Nanobody substitutions against a Streptomycetaceae ABM domain-containing protein

An arginine stood out on this ABM domain-containing protein: it lay at one end of the strand in the binding site, where the nanobody's CDR3 met both its charge and its backbone.

Target sequence: MRTKQNGHPAEKLSVVYSVHVVEGGEQGFLDAYERIRKSVAAVPGHLIDRLGEPIDDSRQWVISSEWETPEHFFAWQQGEDHRALLEPLRVWVDQTQSLRFRIIQETVGAKP

Starting nanobody, numbered sequentially along the chain: QVQLQESGGGLVQPGGSLRLSCAASGFTVYDYAMSWVRQAPGEGREWVSDILANGDKTFYADSVKGRFTIARDNVKNTLYLLMDSLKSDDTAVYYCARIATTDGGGQDITTFHWGQGTQVTVSS

Modelled complex:
């Protein structure tokens, strides 16, 4: 079910962080994520973080997150804390892609 | 045709020094962020140091601060890691990497090009 604020559109940001993990680096990447995830959760404006494992052998992982506003995310992304925090992940990857979307509509699944 | 070739590794006594080189071809090292990373036998990879594009801003892992210095020579198109006060825990294969990022505001893509590695062994 979608909630709309009184005359003010939602300004949340969705971030899809796609990561191609080097061959044999999967466990190292998981360990690095485990070490940093609580620190990321404490960043101002951070709402939720999901780690997605590929269901095939592509080694294409995803970290999806939601933020209160685009400004919260970009302030963090451009800070030195972001660089230091992500260093443990970077050593396991050969490519990353960060896609950013304003969340303009949400629909919650119906339960019986 | 981005190529990175590390060299300068070897056997050194504890407390000793080494200079690692990463010779680059196919790009200009000044124009990209560059990195050193290491992997000890039986362990995961550990980030060591970065130097940012178009300047001299540098970053170091806590385990190497005060002992290691990242630098580059733009004339020779070479990245260096100057290692002082080496310890047995520094024994590892050291890799250099080029970090290339394109950023369009709604999307960015970062590509890492890894070198072949050079072995550093610190033992008495």
């Amino acid at each position: 079910m979608r909630t709309k604020q009184n005359g003010h559109p939602a300004e949340k940001l969705s971030v899809v962080y796609s990561v191609h993990v080097v061959e044999g680096g999967e466990q190292g990447f998981l360990d690095a994520y485990e070490r940093i995830r609580k620190s990321v959760a404490a960043v101002p404006g951070h709402l939720i973080d999901r780690l997605g494992e590929p269901i095939d052998d592509s080694r294409q992982w995803v970290i999806s997150s939601e933020w209160e506003t685009p400004e919260h995310f970009f302030a963090w992304q451009q800070g030195e804390d972001h660089r230091a925090l992500l260093e443990p992940l970077r050593v396991w990857v050969d490519q990353t892609q960060s896609l950013r979307f304003r969340i303009i509509q949400e629909t919650v699944g119906a339960k019986p | 045709q981005v190529q990175l070739q590390e060299s300068g590794g070897g056997l050194v006594q504890p407390g000793g020094s080494l200079r690692l080189s990463c010779a680059a071809s196919g790009f200009t090292v000044y124009d990209y962020a560059m990195s050193w990373v290491r992997q000890a036998p039986g362990e995961g990879r550990e980030w060591v140091s970065d130097i940012l594009a178009n300047g001299d801003k540098t970053f170091y892992a806590d385990s190497v601060k005060g002992r290691f210095t990242i630098a580059r020579d733009n004339v020779k198109n070479t990245l260096y890691l100057l290692m002082d006060s080496l310890k047995s825990d520094d024994t590892a294969v050291y890799y250099c990497a080029r970090i290339a990022t394109t950023d369009g505001g709604g999307q960015d893509i970062t590509t890492f090009h890894w070198g072949q590695g050079t072995q550093v062994t610190v033992s008495s």

All structures and binding outcomes here were computed predictions, and none was measured.

At the start, binder Gly106, Asp108, Thr110 and Phe112 in CDR3 paired backbone to backbone with target Arg100, Ser98, Thr96 and Asp94, respectively. Binder framework residues Val37, Arg45 and Trp114 gathered around the target's helical Val91, while CDR2 Asp50 formed salt bridges with target Arg83 and Arg90. Each mutant was made from the best binder so far, called the parent.

Mutant 1. p.Ile109Leu/p.Phe112His changed two CDR3 residues. Ile109 had rested against target Gln95 and Gln97, and Phe112 against target Arg90, Val93 and Asp94. If tested, the pair was expected to come out level with the parent, and it was not kept. The pose shifted: Leu109 lost steady contact, His112 hydrogen-bonded to the target backbone at Arg90, Val91 and Val93, and binder Arg45 traded target Val91 for Glu23. The new contacts may have offset those lost.

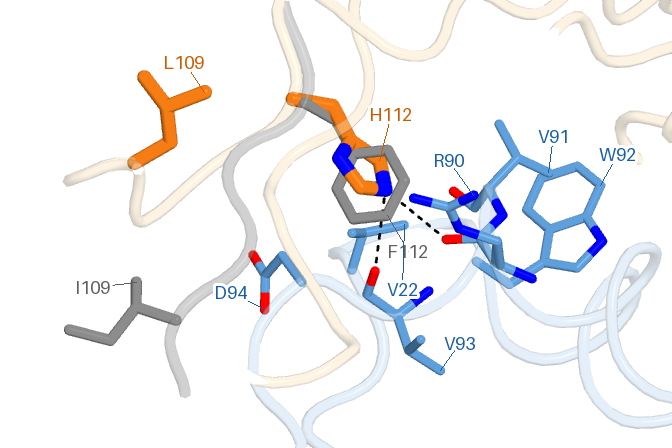
p.Ile109Leu/p.Phe112His near target Arg90 to Asp94, with the old binder laid onto the new pose, old side chains gray, new ones orange and target residues blue. In every panel, a dashed line is a polar contact in that particular model; only those that persist from model to model count as bonds in the text.

Mutant 2. p.Ile99Val shortened a CDR3 side chain that had only grazed target Arg90. The prediction for this binder: likely on par with the parent, which stayed. Valine grazed the same arginine, so the missing carbon probably mattered little.

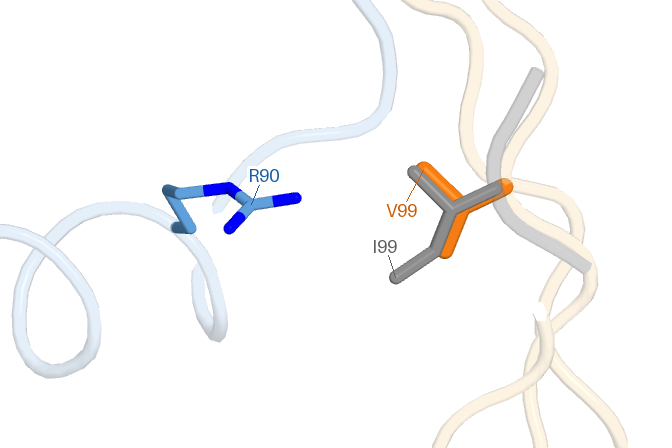
p.Ile99Val beside target Arg90.

Mutant 3. p.Gly106Tyr added an aromatic ring where CDR3 had paired with the backbone of target Arg100. By the model's reckoning, it was as good a binder as the parent, and it was set aside. Tyr106 kept the hydrogen bond, which requires no particular side chain.

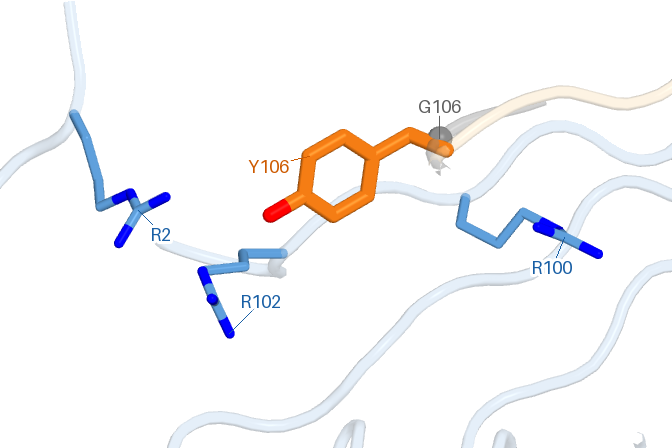
p.Gly106Tyr with target Arg2, Arg100 and Arg102.

Mutant 4. p.Gly105Gln/p.Asp108Trp enlarged two CDR3 residues. The Gly105 backbone had bonded to target Arg100, while Asp108 had salt-bridged that arginine and hydrogen-bonded to target Gln77 and Ser98. Checked in silico, the pair looked like a severe downgrade and was dropped. The nanobody could not be placed reliably. Tryptophan may have crowded the strand pairing while removing a polar partner for the arginine, although neither substitution was tried alone.

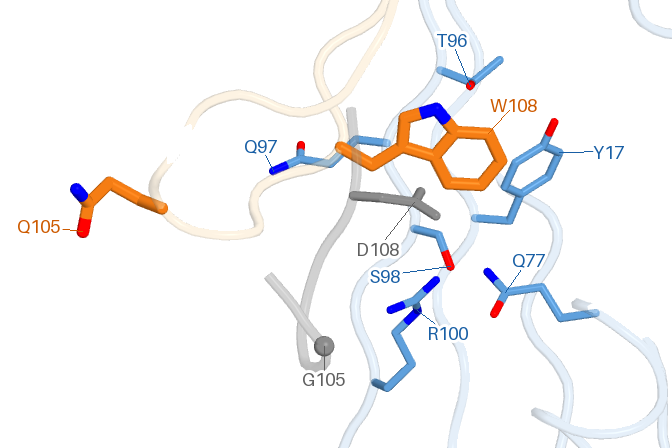
p.Gly105Gln/p.Asp108Trp laid onto the parent's pose, near target Gln77, Ser98 and Arg100.

Mutant 5. p.Leu52Phe/p.Lys57Arg altered CDR2, where Leu52 had brushed target Arg83 and Lys57 had brushed target Glu80. The mutant was predicted to bind about as well as the parent and was not retained. Phe52 settled against the arginine, as aromatic rings often do, to no evident benefit, and Arg57 found no lasting partner.

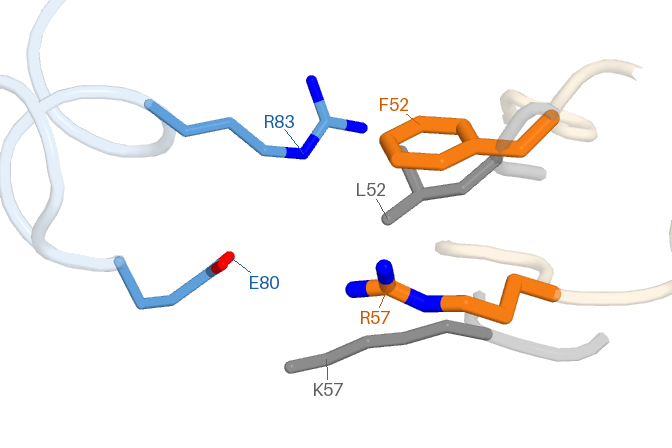
p.Leu52Phe/p.Lys57Arg with target Glu80 and Arg83.

Mutant 6. p.Ile99His/p.Phe112Ser made two CDR3 positions polar. Ile99 had just reached target Arg90, and Phe112 had covered target Arg90, Val93 and Asp94. If tested, this mutant was expected to fall far behind the parent, so it was discarded. No trustworthy binding arrangement emerged. Loss of nonpolar cover around target Arg90 was a plausible cause, but the two effects could not be separated.

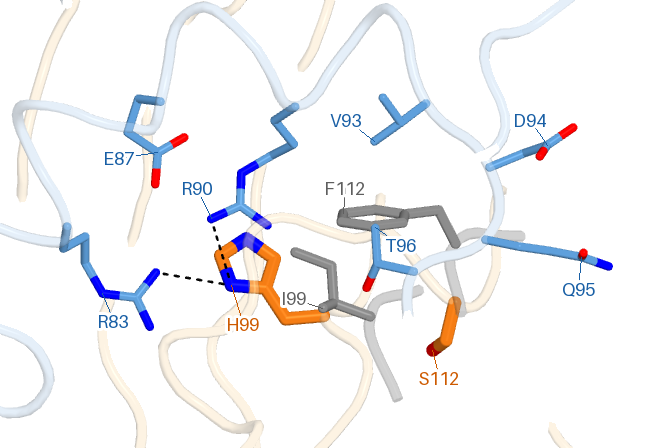
p.Ile99His/p.Phe112Ser near target Arg90, Val93 and Asp94.

Mutant 7. p.Phe112Ile put a branched aliphatic chain in place of the CDR3 ring lying on target Arg90, Val93 and Asp94. The modelled result: likely a better binder, and it became the parent. Ile112 kept the Arg90 and Asp94 contacts, including the backbone bond, but gave up Val93, and binder Ile109 no longer rested on target Gln95. These contacts did not explain the gain, though isoleucine's preference for strand geometry might have contributed.

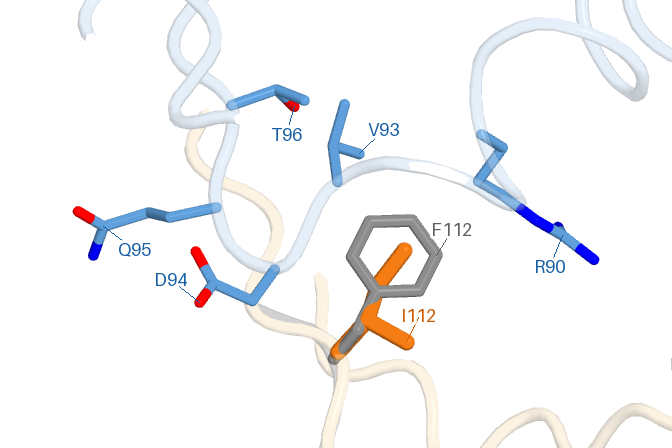
p.Phe112Ile with target Arg90 and Val93 to Thr96.

Mutant 8. p.Phe59Asp/p.Gly105Asn replaced a CDR2 ring that had leaned on target Arg83 and a CDR3 glycine whose backbone had bonded to target Arg100. The model reckoned it as good a binder as the parent, which stood. Neither new residue held a steady contact, and binder Asp50 lost its salt bridge to target Arg90. Those interactions seemed dispensable here, for no clear reason.

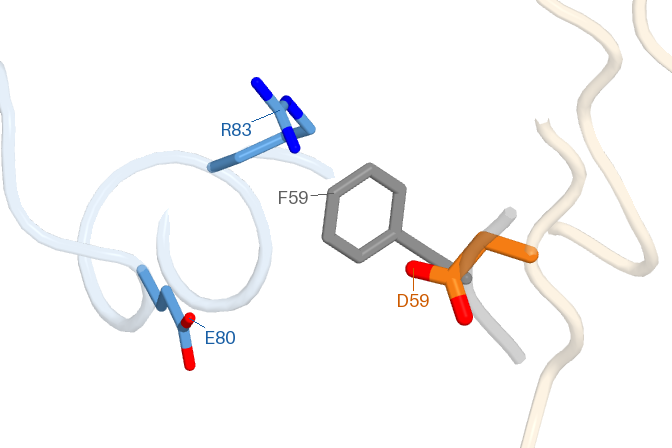
p.Phe59Asp beside target Glu80 and Arg83.

Mutant 9. p.Thr110Ile removed the hydroxyl from a CDR3 residue paired with target Thr96. In silico it looked like a wash and was left out. The backbone bond persisted, probably because both branched residues suit a strand.

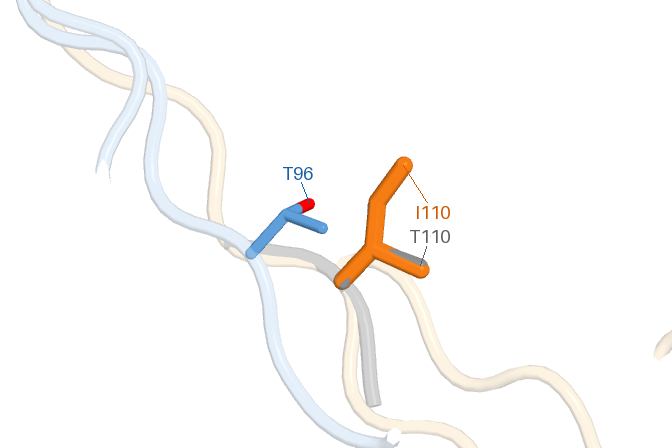
p.Thr110Ile opposite target Thr96.

Mutant 10. p.Ser35Tyr/p.Ile112Pro changed CDR1 Ser35, which had skimmed target Arg90, and CDR3 Ile112, which had contacted target Arg90 and paired with Asp94. The mutant was predicted to bind far less avidly than the parent and was rejected. Its position on the target was uncertain. Proline lacks an amide hydrogen and could have broken the pairing, though tyrosine's bulk might also have interfered.

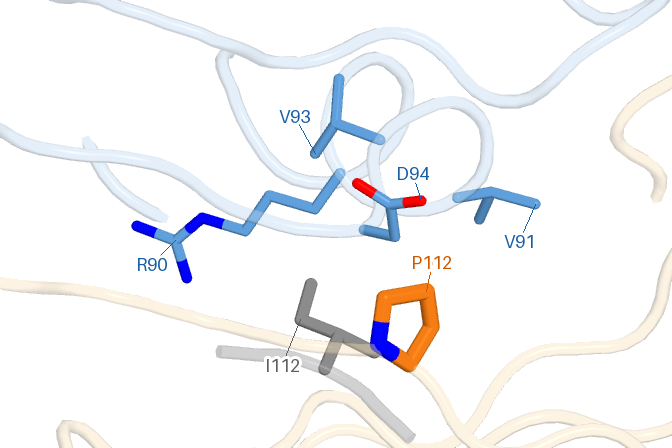
p.Ile112Pro with target Arg90, Val91, Val93 and Asp94.

Mutant 11. p.Gly106Ala added a methyl group to the CDR3 glycine paired with target Arg100. In a test, it was expected to finish level with the parent, so glycine stayed. The backbone bond survived, suggesting that glycine's flexibility was not required.

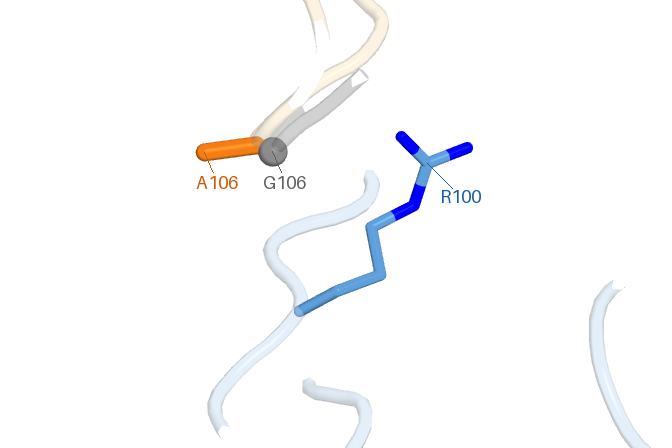
p.Gly106Ala beside target Arg100.

Mutant 12. p.Gly106Thr gave that same backbone partner of target Arg100 a branched, polar side chain. The computed verdict: likely on par with the parent, and not adopted. Threonine preserved the bond just as tyrosine and alanine had, so the position appeared to work through its main chain.

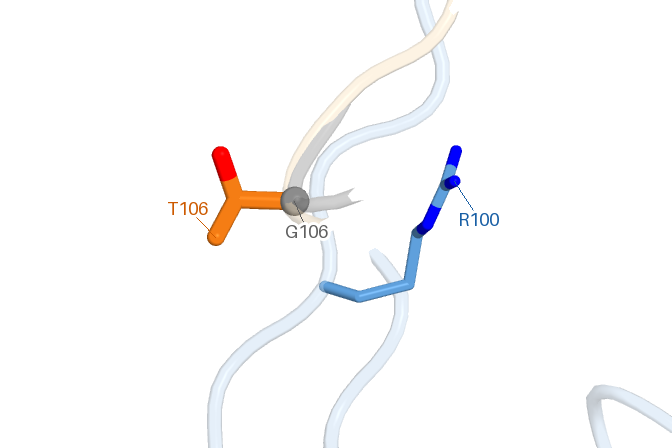
p.Gly106Thr beside target Arg100.

Mutant 13. p.Thr102Glu/p.Asp108Thr moved a negative charge within CDR3. Thr102 had lacked a stable contact, while Asp108 had paired with target Ser98 and salt-bridged target Arg100. By the model's reckoning this was a stronger binder, and both substitutions entered the parent. Thr108 kept the pairing and hydrogen-bonded to the arginine, while Glu102 stayed unengaged. Threonine may have favored the strand shape while remaining polar, but neither substitution could be credited alone.

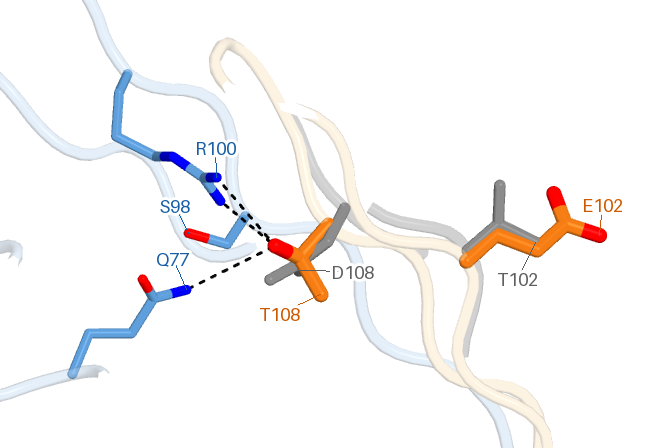
p.Thr102Glu/p.Asp108Thr with target Gln77, Ser98 and Arg100.

Mutant 14. p.Ile109Thr put a smaller, polar residue where CDR3 had lain against target Gln97. Checked in silico, it looked like an even trade, and isoleucine remained. Thr109 only skirted target Gln95, Thr96 and Gln97, implying that close packing here added little.

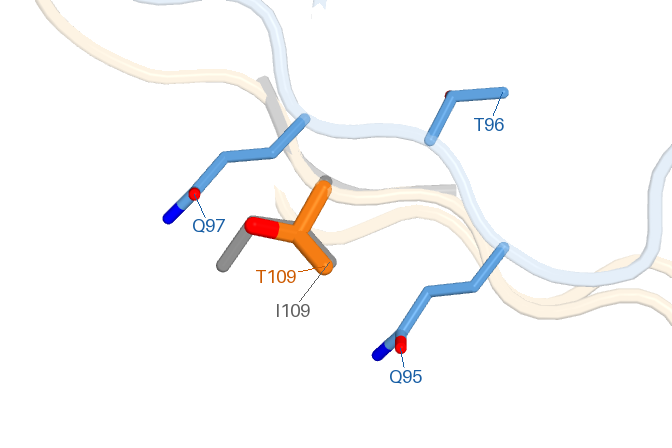
p.Ile109Thr along target Gln95, Thr96 and Gln97.

Mutant 15. p.Gly105Lys added a long, positive side chain where the CDR3 backbone had bonded to target Arg100. It was predicted to bind about as well as the parent and was not carried forward. Lys105 kept the bond and reached target Phe74, a contact perhaps offset by the cost of ordering a flexible chain.

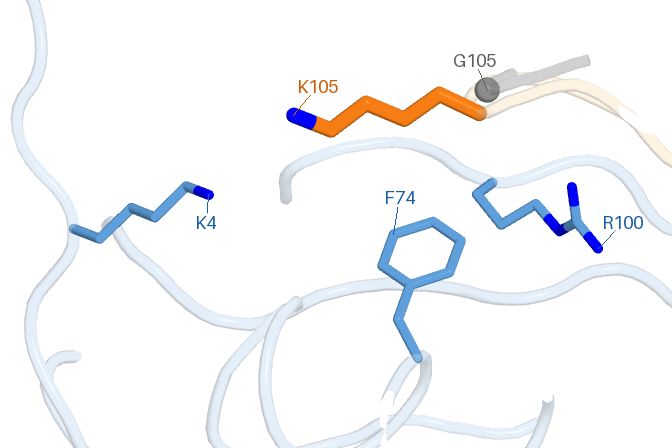
p.Gly105Lys with target Lys4, Phe74 and Arg100.

Mutant 16. p.Gly104Ala changed another CDR3 glycine whose backbone had bonded to target Arg100. If tested, it was expected to tie with the parent, which was retained. Ala104 made no persistent contact, and the arginine's other partners in the loop probably sufficed.

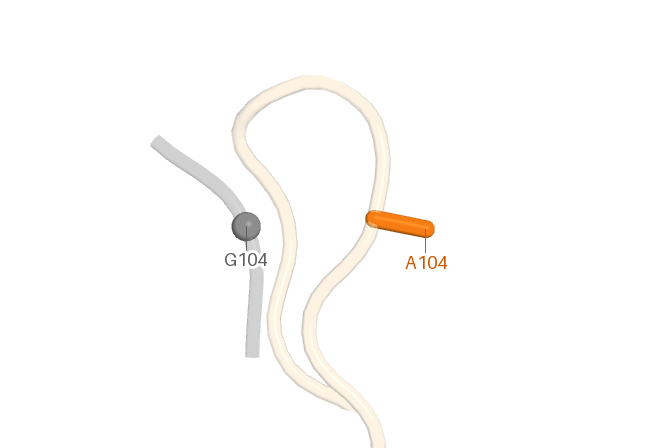
p.Gly104Ala, with no target residue near enough to be drawn.

The best design was mutant 13, carrying p.Thr102Glu/p.Asp108Thr/p.Phe112Ile, and it was predicted to bind far better than the starting nanobody.

Final sequence: QVQLQESGGGLVQPGGSLRLSCAASGFTVYDYAMSWVRQAPGEGREWVSDILANGDKTFYADSVKGRFTIARDNVKNTLYLLMDSLKSDDTAVYYCARIATEDGGGQTITTIHWGQGTQVTVSS

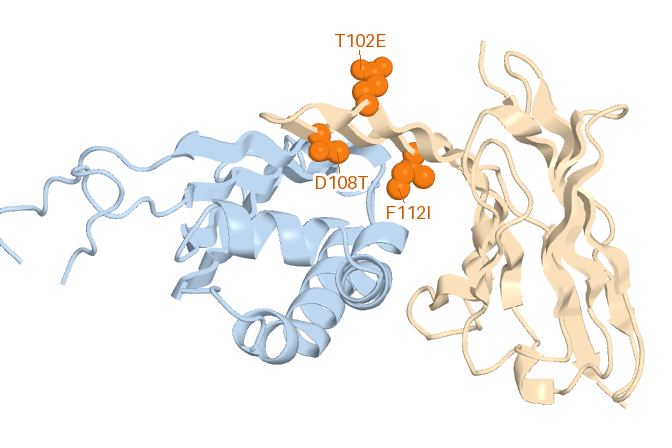
The final complex, with the target pale blue, the binder pale orange and the side chains that differ from the start as orange spheres.

Overall, the predictions favored a CDR3 running along the target strand, with binder positions 106, 108, 110 and 112 supplying backbone bonds. They preferred isoleucine at 112, against target Arg90 and Asp94, and a small, polar threonine at 108, seen only together with Glu102. Binder Asp103 and the neighboring backbone held target Arg100. Framework Val37, Arg45 and Trp114 around target Val91, and acidic Asp50 facing target Arg83 and Arg90, completed the core, although these binder residues and Asp103 were never varied.

Binder position 106 accepted varied side chains, and the substitutions at 52, 57, 59, 104, 109 and 110 brought no predicted gain. The combinations to avoid put a bulky ring at 108, or serine or proline at 112, each alongside a second substitution. Keeping the paired strand well formed appeared to matter more than adding contacts at the rim.